Fitting a minibinder to a CopG family regulator

A tryptophan sits on one of the target's helices, in a largely hydrophobic site edged with charged residues. The target was a CopG family transcriptional regulator from Nitrososphaerota, possibly a single domain of it, and the binder had 77 residues. All structures and binding effects described here came from prediction, with nothing measured in a laboratory.

Target sequence: MSEEQKRKTETMSFRLDSHVLDKIRAESESEGVSLNVLANKIFSRYVDWDMFEPKVGMIPVAKPIVSALFQKLSEQETIELAKQIGQSIVSDISTFMKGSMDIDSFVSWFVTRMKISDFDMNHTINDSKHTYIIKHDLGYNWSLYHKTVLELIFNNVLEKKIDFQIKEMMMEISFEK

Starting binder: GDDFDDDFDSDSDSDSESESERNFLKFQAFFLKSILDFLKKVLEISIERGDSEGVVEVLKLIISAEFALQRVEELLS

Structure prediction before any mutation:
Amino acid sequence: MSEEQKRKTETMSFRLDSHVLDKIRAESESEGVSLNVLANKIFSRYVDWDMFEPKVGMIPVAKPIVSALFQKLSEQETIELAKQIGQSIVSDISTFMKGSMDIDSFVSWFVTRMKISDFDMNHTINDSKHTYIIKHDLGYNWSLYHKTVLELIFNNVLEKKIDFQIKEMMMEISFEK
Amino acid sequence: GDDFDDDFDSDSDSDSESESERNFLKFQAFFLKSILDFLKKVLEISIERGDSEGVVEVLKLIISAEFALQRVEELLS
Repeated sequence: MSEEQKRKTETMSFRLDSHVLDKIRAESESEGVSLNVLANKIFSRYVDWDMFEPKVGMIPVAKPIVSALFQKLSEQETIELAKQIGQSIVSDISTFMKGSMDIDSFVSWFVTRMKISDFDMNHTINDSKHTYIIKHDLGYNWSLYHKTVLELIFNNVLEKKIDFQIKEMMMEISFEK
Repeated sequence: GDDFDDDFDSDSDSDSESESERNFLKFQAFFLKSILDFLKKVLEISIERGDSEGVVEVLKLIISAEFALQRVEELLS
């Protein structure tokens, strides 16, 4: 039994503009999911994030600005900062979630964060091995930062091995579920 | 095509769904805290290097990120 079978679902109907529905159908085909699965993702993101976005005041940061911020750091400074931040994240999760975090929840959140930031991401599954390839144009230090933080979370909170390949414009993440 | 998933749950346990939503918001808070720590470090480096335009740019981002974190934490309370 999957975690998903613990959730209650209900049915509702609504009328959408045909061009909106056409794009949603095309997207569901592109992602290889049913329309119901995609609709649930869209509404879940809305209630978890988008309805709060204007009120939360999220920073609309252009990618060149993010790239420039990471370019201010050396590789060593990037690693040191990522370790400091990653250790703080591990401590907060341990304190406020008391070991209730699991790999499915964390990966779901991380994937959502990448998608709302408009990064190209491919997900493949081979047996029980999950591989995510994230393509970006933000520089090697972006990849290095995220590798370092994710490694700390996987090792110290999830207690799962994670493997990386990182490049100037790519980060590959692999782990067993 | 329409697809009714076999993951339908009987909802006598709304606390389970609410717990999942709270976990997601907790990750958002961790994310925003990490952004703040990153920006504060870049601010420190920009000050040390005399990068006046970088200091102003980063300060604006810090203010926006602090505001966002406060609102996420309000949703968690």

That tryptophan was the target's W109. The binder's second helix ran across it, placing F24, F27, Q28 and F31 against it, and continued toward the target's L69 and L81. The third helix lay along the target's K55 to I59. Every mutation below was in the binder, and each round began from the running best.

Round 1 combined F38W and K41E, and the pair was predicted to underperform the running best, still the starting design. In the second helix, F38 had nestled among the target's L69, F70, L73, L81, I85 and Y145, while K41 lay against L81. Tryptophan may have been too bulky for that pocket, but the variant could not be placed reliably, and either mutation could have been responsible.

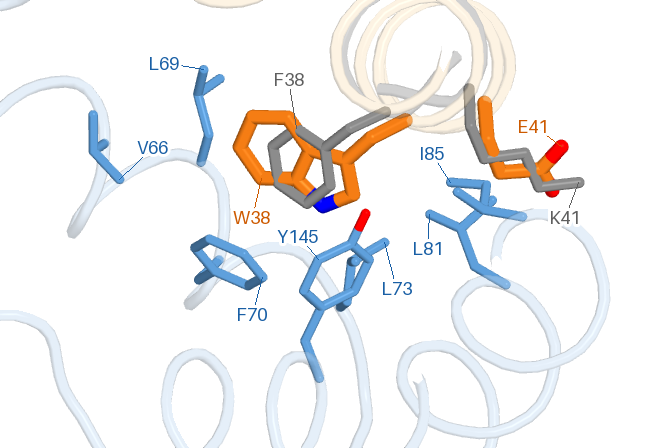
F38W and K41E near the target's L69, F70, L81 and Y145, with old side chains in gray, new ones in orange and target residues in blue. Throughout, dashed lines are the polar contacts of just the one model drawn; the text follows the consensus of the predictions, so the two can differ.

In round 2's D3E and D11E variant, predicted recognition of the target was about the same. D3, in the first helix, had made a backbone hydrogen bond to the target's N36, and D11, in a loop, had no lasting contact. Both mutations preserved the charge. The variant's position was uncertain, and it was not kept.

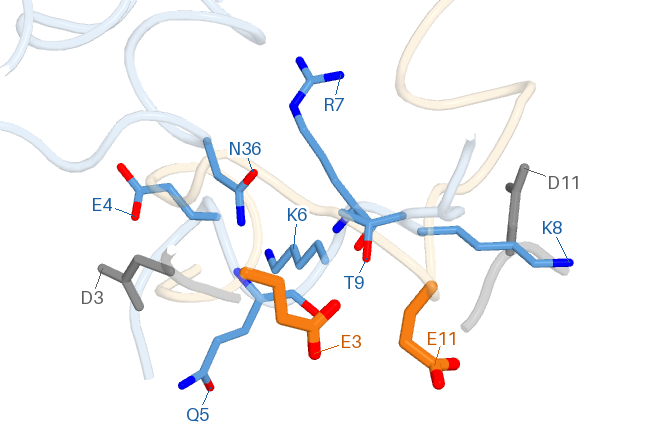
D3E and D11E, overlaid on the earlier design's pose, with the target's E4 to T9 and N36.

For Q28E in round 3, the model indicated essentially unaltered binding. The glutamine had rested on the target's W49 and hydrogen bonded to W109. Glutamate kept both contacts and added a salt bridge to the target's R113, but the bridge from binder R49 to target E77 disappeared, along with a backbone hydrogen bond at A68. Gains and losses may have cancelled, and Q28 stayed.

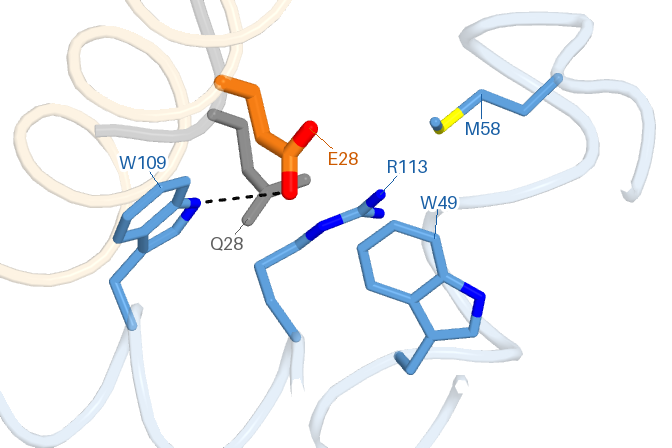
Q28E beside the target's W49, W109 and R113.

D9P, in round 4, had no clear effect on predicted binding. D9 sat in the first helix and only grazed the target's K8. Proline usually disrupts helices, so this stretch may have contributed little, although the variant's placement was too uncertain to tell. It was set aside.

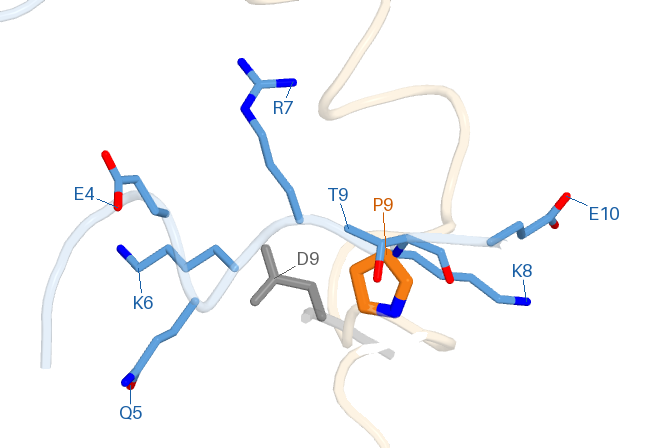
D9P, overlaid on the earlier design's pose, near the target's E4 to E10.

Round 5 paired D2A with F38I, and the prediction fell below the running best. D2 was a loop residue with no stable contact, which made the loss of the F38 ring the likelier cause. Isoleucine is hydrophobic too, but smaller and differently shaped. Still, no dependable pose emerged, and F38 was never changed alone.

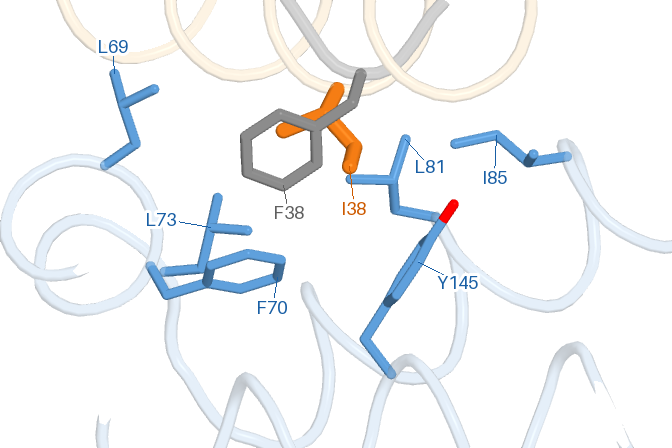
F38I among the target's L69, F70, L73, L81, I85 and Y145.

With D9G in round 6, computed recognition remained roughly intact. Glycine removed the side chain that had brushed the target's K8, and the pose was again unresolved. Two helix-breaking residues had now made little difference here, suggesting a peripheral position. D9 stayed.

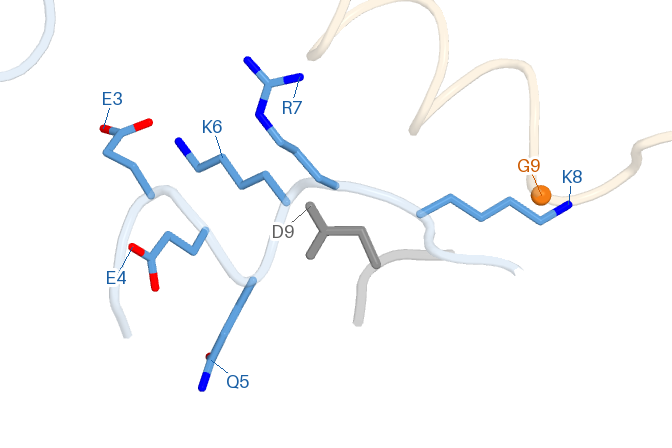
D9G, overlaid on the earlier design's pose, near the target's E3 to K8.

Round 7 brought I45L, for which the model gave improved binding. Late in the second helix, isoleucine had skimmed the target's K72, L73 and E77, and leucine skimmed only the latter two. Elsewhere, F24 lost the target's T112, and A68 and R71 lost hydrogen bonds. These contacts did not explain the gain, though leucine's greater preference for helices might have helped. I45L entered the running best.

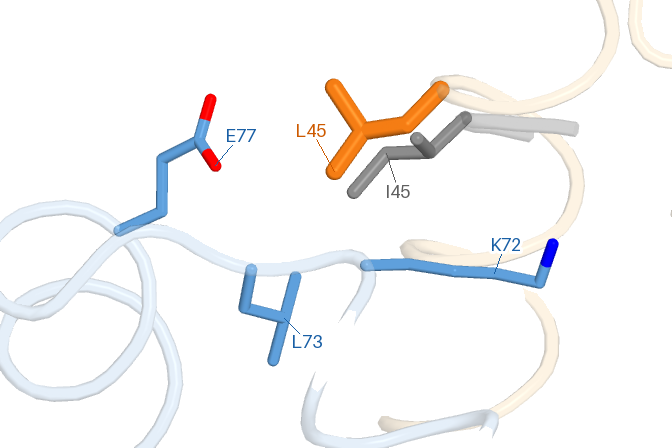
I45L next to the target's K72, L73 and E77.

F30L and L45F, tried together in round 8, weakened predicted binding. F30, in the second helix, had covered the target's D92, I93, F96 and M97, while L45 made only light contact. One site lost a ring and the other gained one. Without a trustworthy pose their effects could not be separated, and both were dropped.

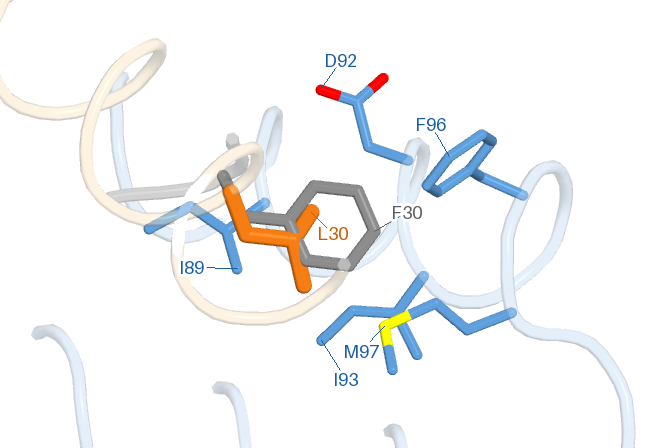
F30L facing the target's I89, D92, I93, F96 and M97.

Round 9 tried F30I, which was predicted to outperform the running best by a wide margin. Isoleucine gave up the target's F96, kept D92, I93 and M97, and picked up I89. Nearby, F24 settled against the target's P54 and T112, and Q28 gained a hydrogen bond to R113. A compact side chain that branches close to the backbone may have let the helix sit more snugly. F30I was carried forward.

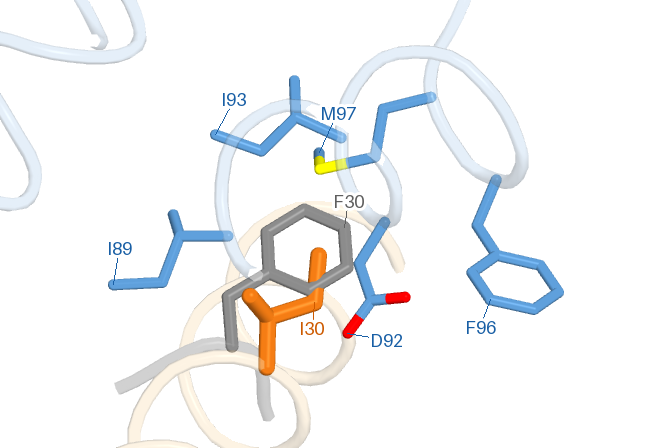
F30I with the target's I89, D92, I93, F96 and M97.

In the A68Q variant of round 10, modelled recognition was poorer. This third-helix alanine had lightly touched the target's V56 and M58, and glutamine extended that loose contact to G57 and I59. Binder E21 gained a salt bridge to the target's K55, but F24 came away from P54, W109 and T112. The longer, polar side chain may have nudged the binder out of position, and A68 stayed.

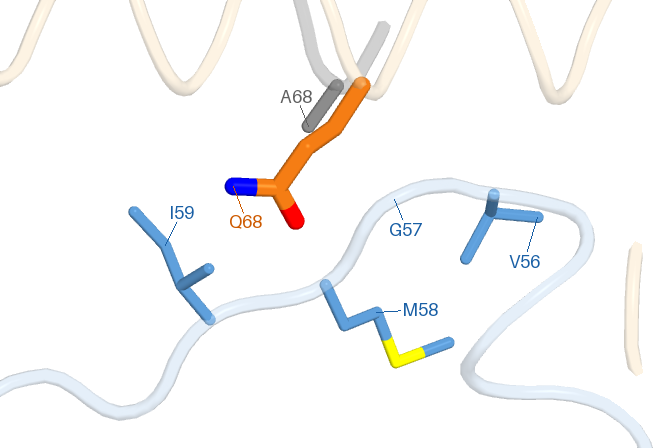
A68Q alongside the target's V56, G57, M58 and I59.

The model's verdict on E21D in round 11 was little change in binding. Early in the second helix, glutamate had leaned on the target's F52, whereas the shorter aspartate just reached W49. Losing that packing seemed to cost little, and the mutation was not adopted.

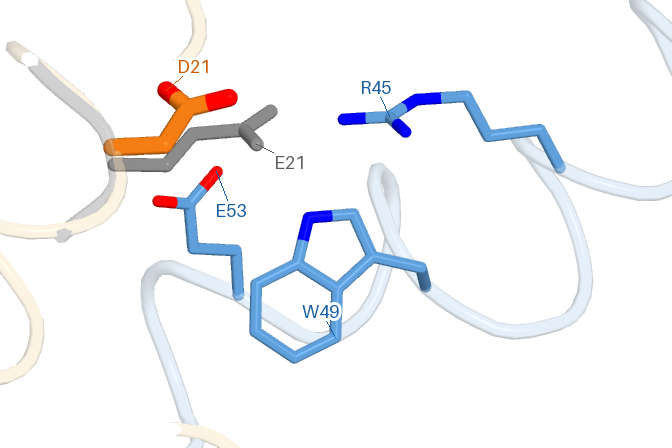
E21D near the target's R45, W49 and E53, with the old binder overlaid on the new pose.

L32K, in round 12, reduced predicted binding. Leucine had lain against G57 and I59 in a target loop. Lysine touched V56 and I59 and hydrogen bonded to the G57 backbone, but F24 lost P54 and T112, and Q28 lost its bond to R113. One new hydrogen bond probably could not pay for putting a charge against a nonpolar surface. L32 was retained.

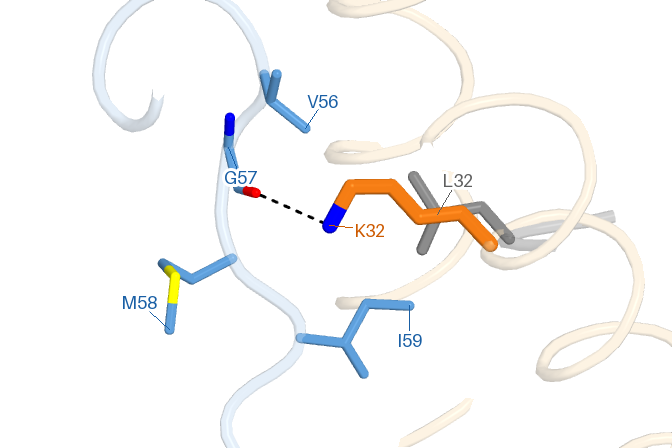
L32K against the target's V56, G57, M58 and I59.

Round 13 made I30L, and its prediction trailed the running best by a long way. Leucine kept the target's D92 and I93 but traded I89 and M97 for F96. Binder F24 also lost P54, and L32 lost G57 and I59. Leucine and isoleucine are isomers, so shape was the likely difference: both phenylalanine and leucine branch farther out, and both contacted F96 without packing against I89. I30 stayed.

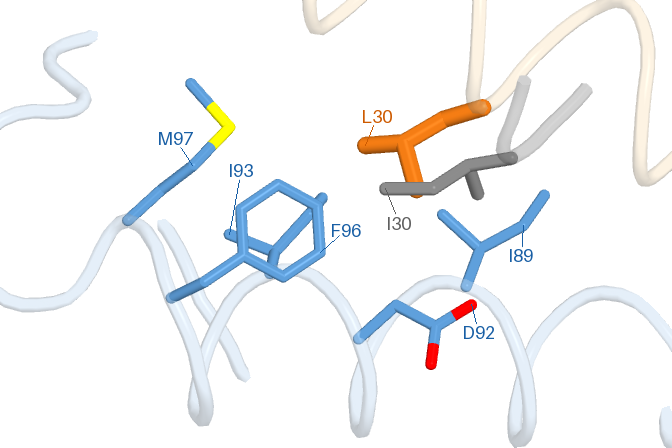
I30L amid the target's I89, D92, I93, F96 and M97.

For round 14's F31H variant, predicted recognition held about steady. Phenylalanine had been resting on the target's W109, and histidine touched both W109 and R113, while Q28 lost its hydrogen bond to R113. A smaller, more polar ring was apparently tolerated, but it offered no advantage and was not kept.

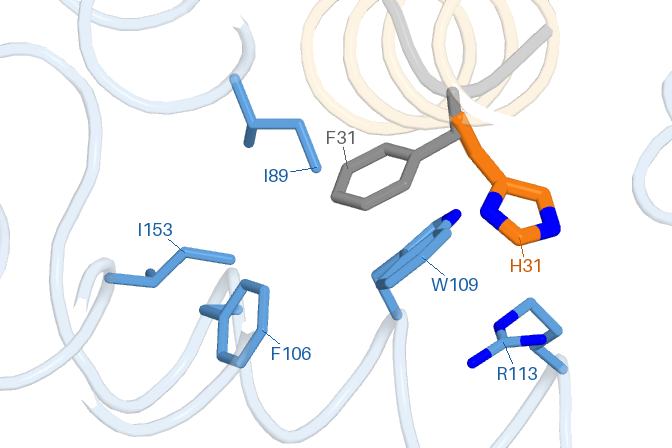
F31H near the target's I89, F106, W109 and R113.

Round 15 joined D7M with F31W, and the model returned stronger binding. Position 7, in the first helix, had no persistent contact before or after. Tryptophan at 31 kept the target's W109 and also reached I89, R113, H146 and V149, while binder L25, F27 and Q28 each gained packing. The larger ring plausibly filled space that phenylalanine had left open, though no variant separated it from D7M. Both joined the running best.

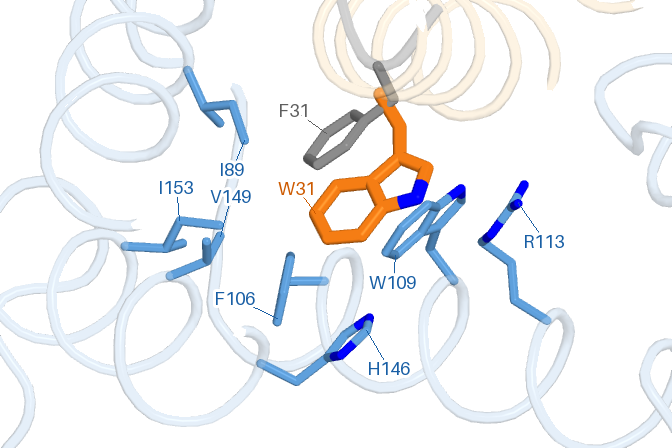
F31W with the target's I89, W109, R113, H146 and V149.

F67E and A68Q, in round 16, lowered predicted binding. Position 67 made no consistent contact with either side chain. Glutamine at 68 pressed on the target's G57, and the packing just gained by L25, F27 and Q28 vanished. This echoed the result for A68Q alone, although F67E may have contributed. Neither was kept.

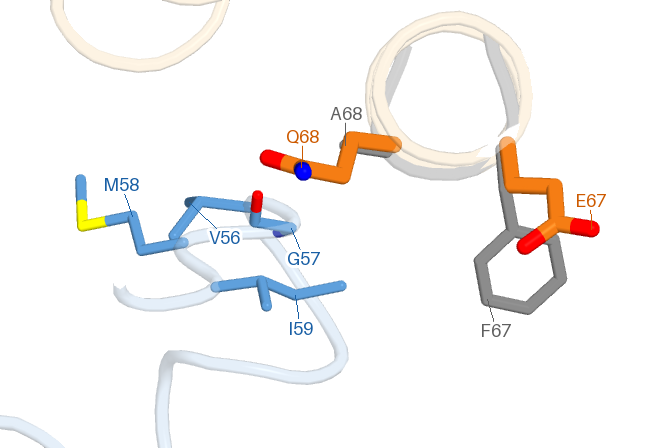
A68Q and F67E by the target's V56, G57, M58 and I59.

The best design overall came from round 15 and carried D7M, F30I, F31W and I45L. Its predicted binding was far better than that of the starting design, and its interface was modelled with confidence.

Final binder: GDDFDDMFDSDSDSDSESESERNFLKFQAIWLKSILDFLKKVLELSIERGDSEGVVEVLKLIISAEFALQRVEELLS

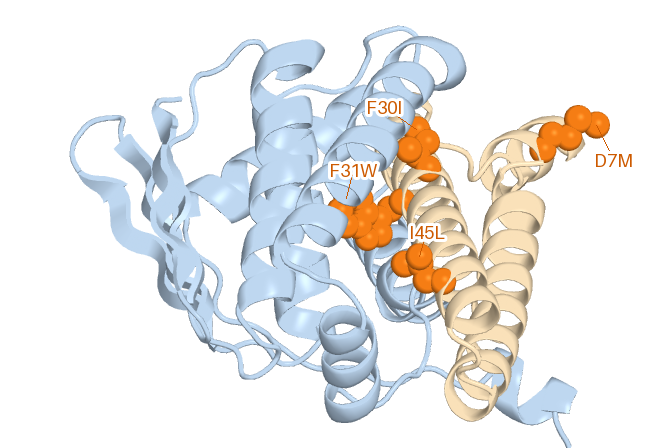
The whole final complex, with the target in pale blue, the binder in pale orange and side chains that differ from the start as orange spheres.

For this target, the predictions favored a mostly hydrophobic face along the binder's second helix. F24, F27 and a ring at 31 surrounded the target's W109, with tryptophan at 31 in the best design. Position 30 showed the sharpest preference, for isoleucine against the target's I89, I93 and M97. Leucine suited 32, against the target's I59, and also 45. Phenylalanine at 38 filled the pocket around the target's L69, F70 and L81, and both replacements fared worse, albeit alongside other mutations.

Polar side chains had their place as well. Position 28 accepted glutamine or glutamate, each able to bond to the target's W109 and R113, and binder E21, R49 and D51 formed salt bridges to the target's R45, E77 and K72. Single changes at 9 in the first helix made little difference. The predictions argued against leucine or phenylalanine at 30, lysine at 32, and glutamine in place of the small alanine at 68.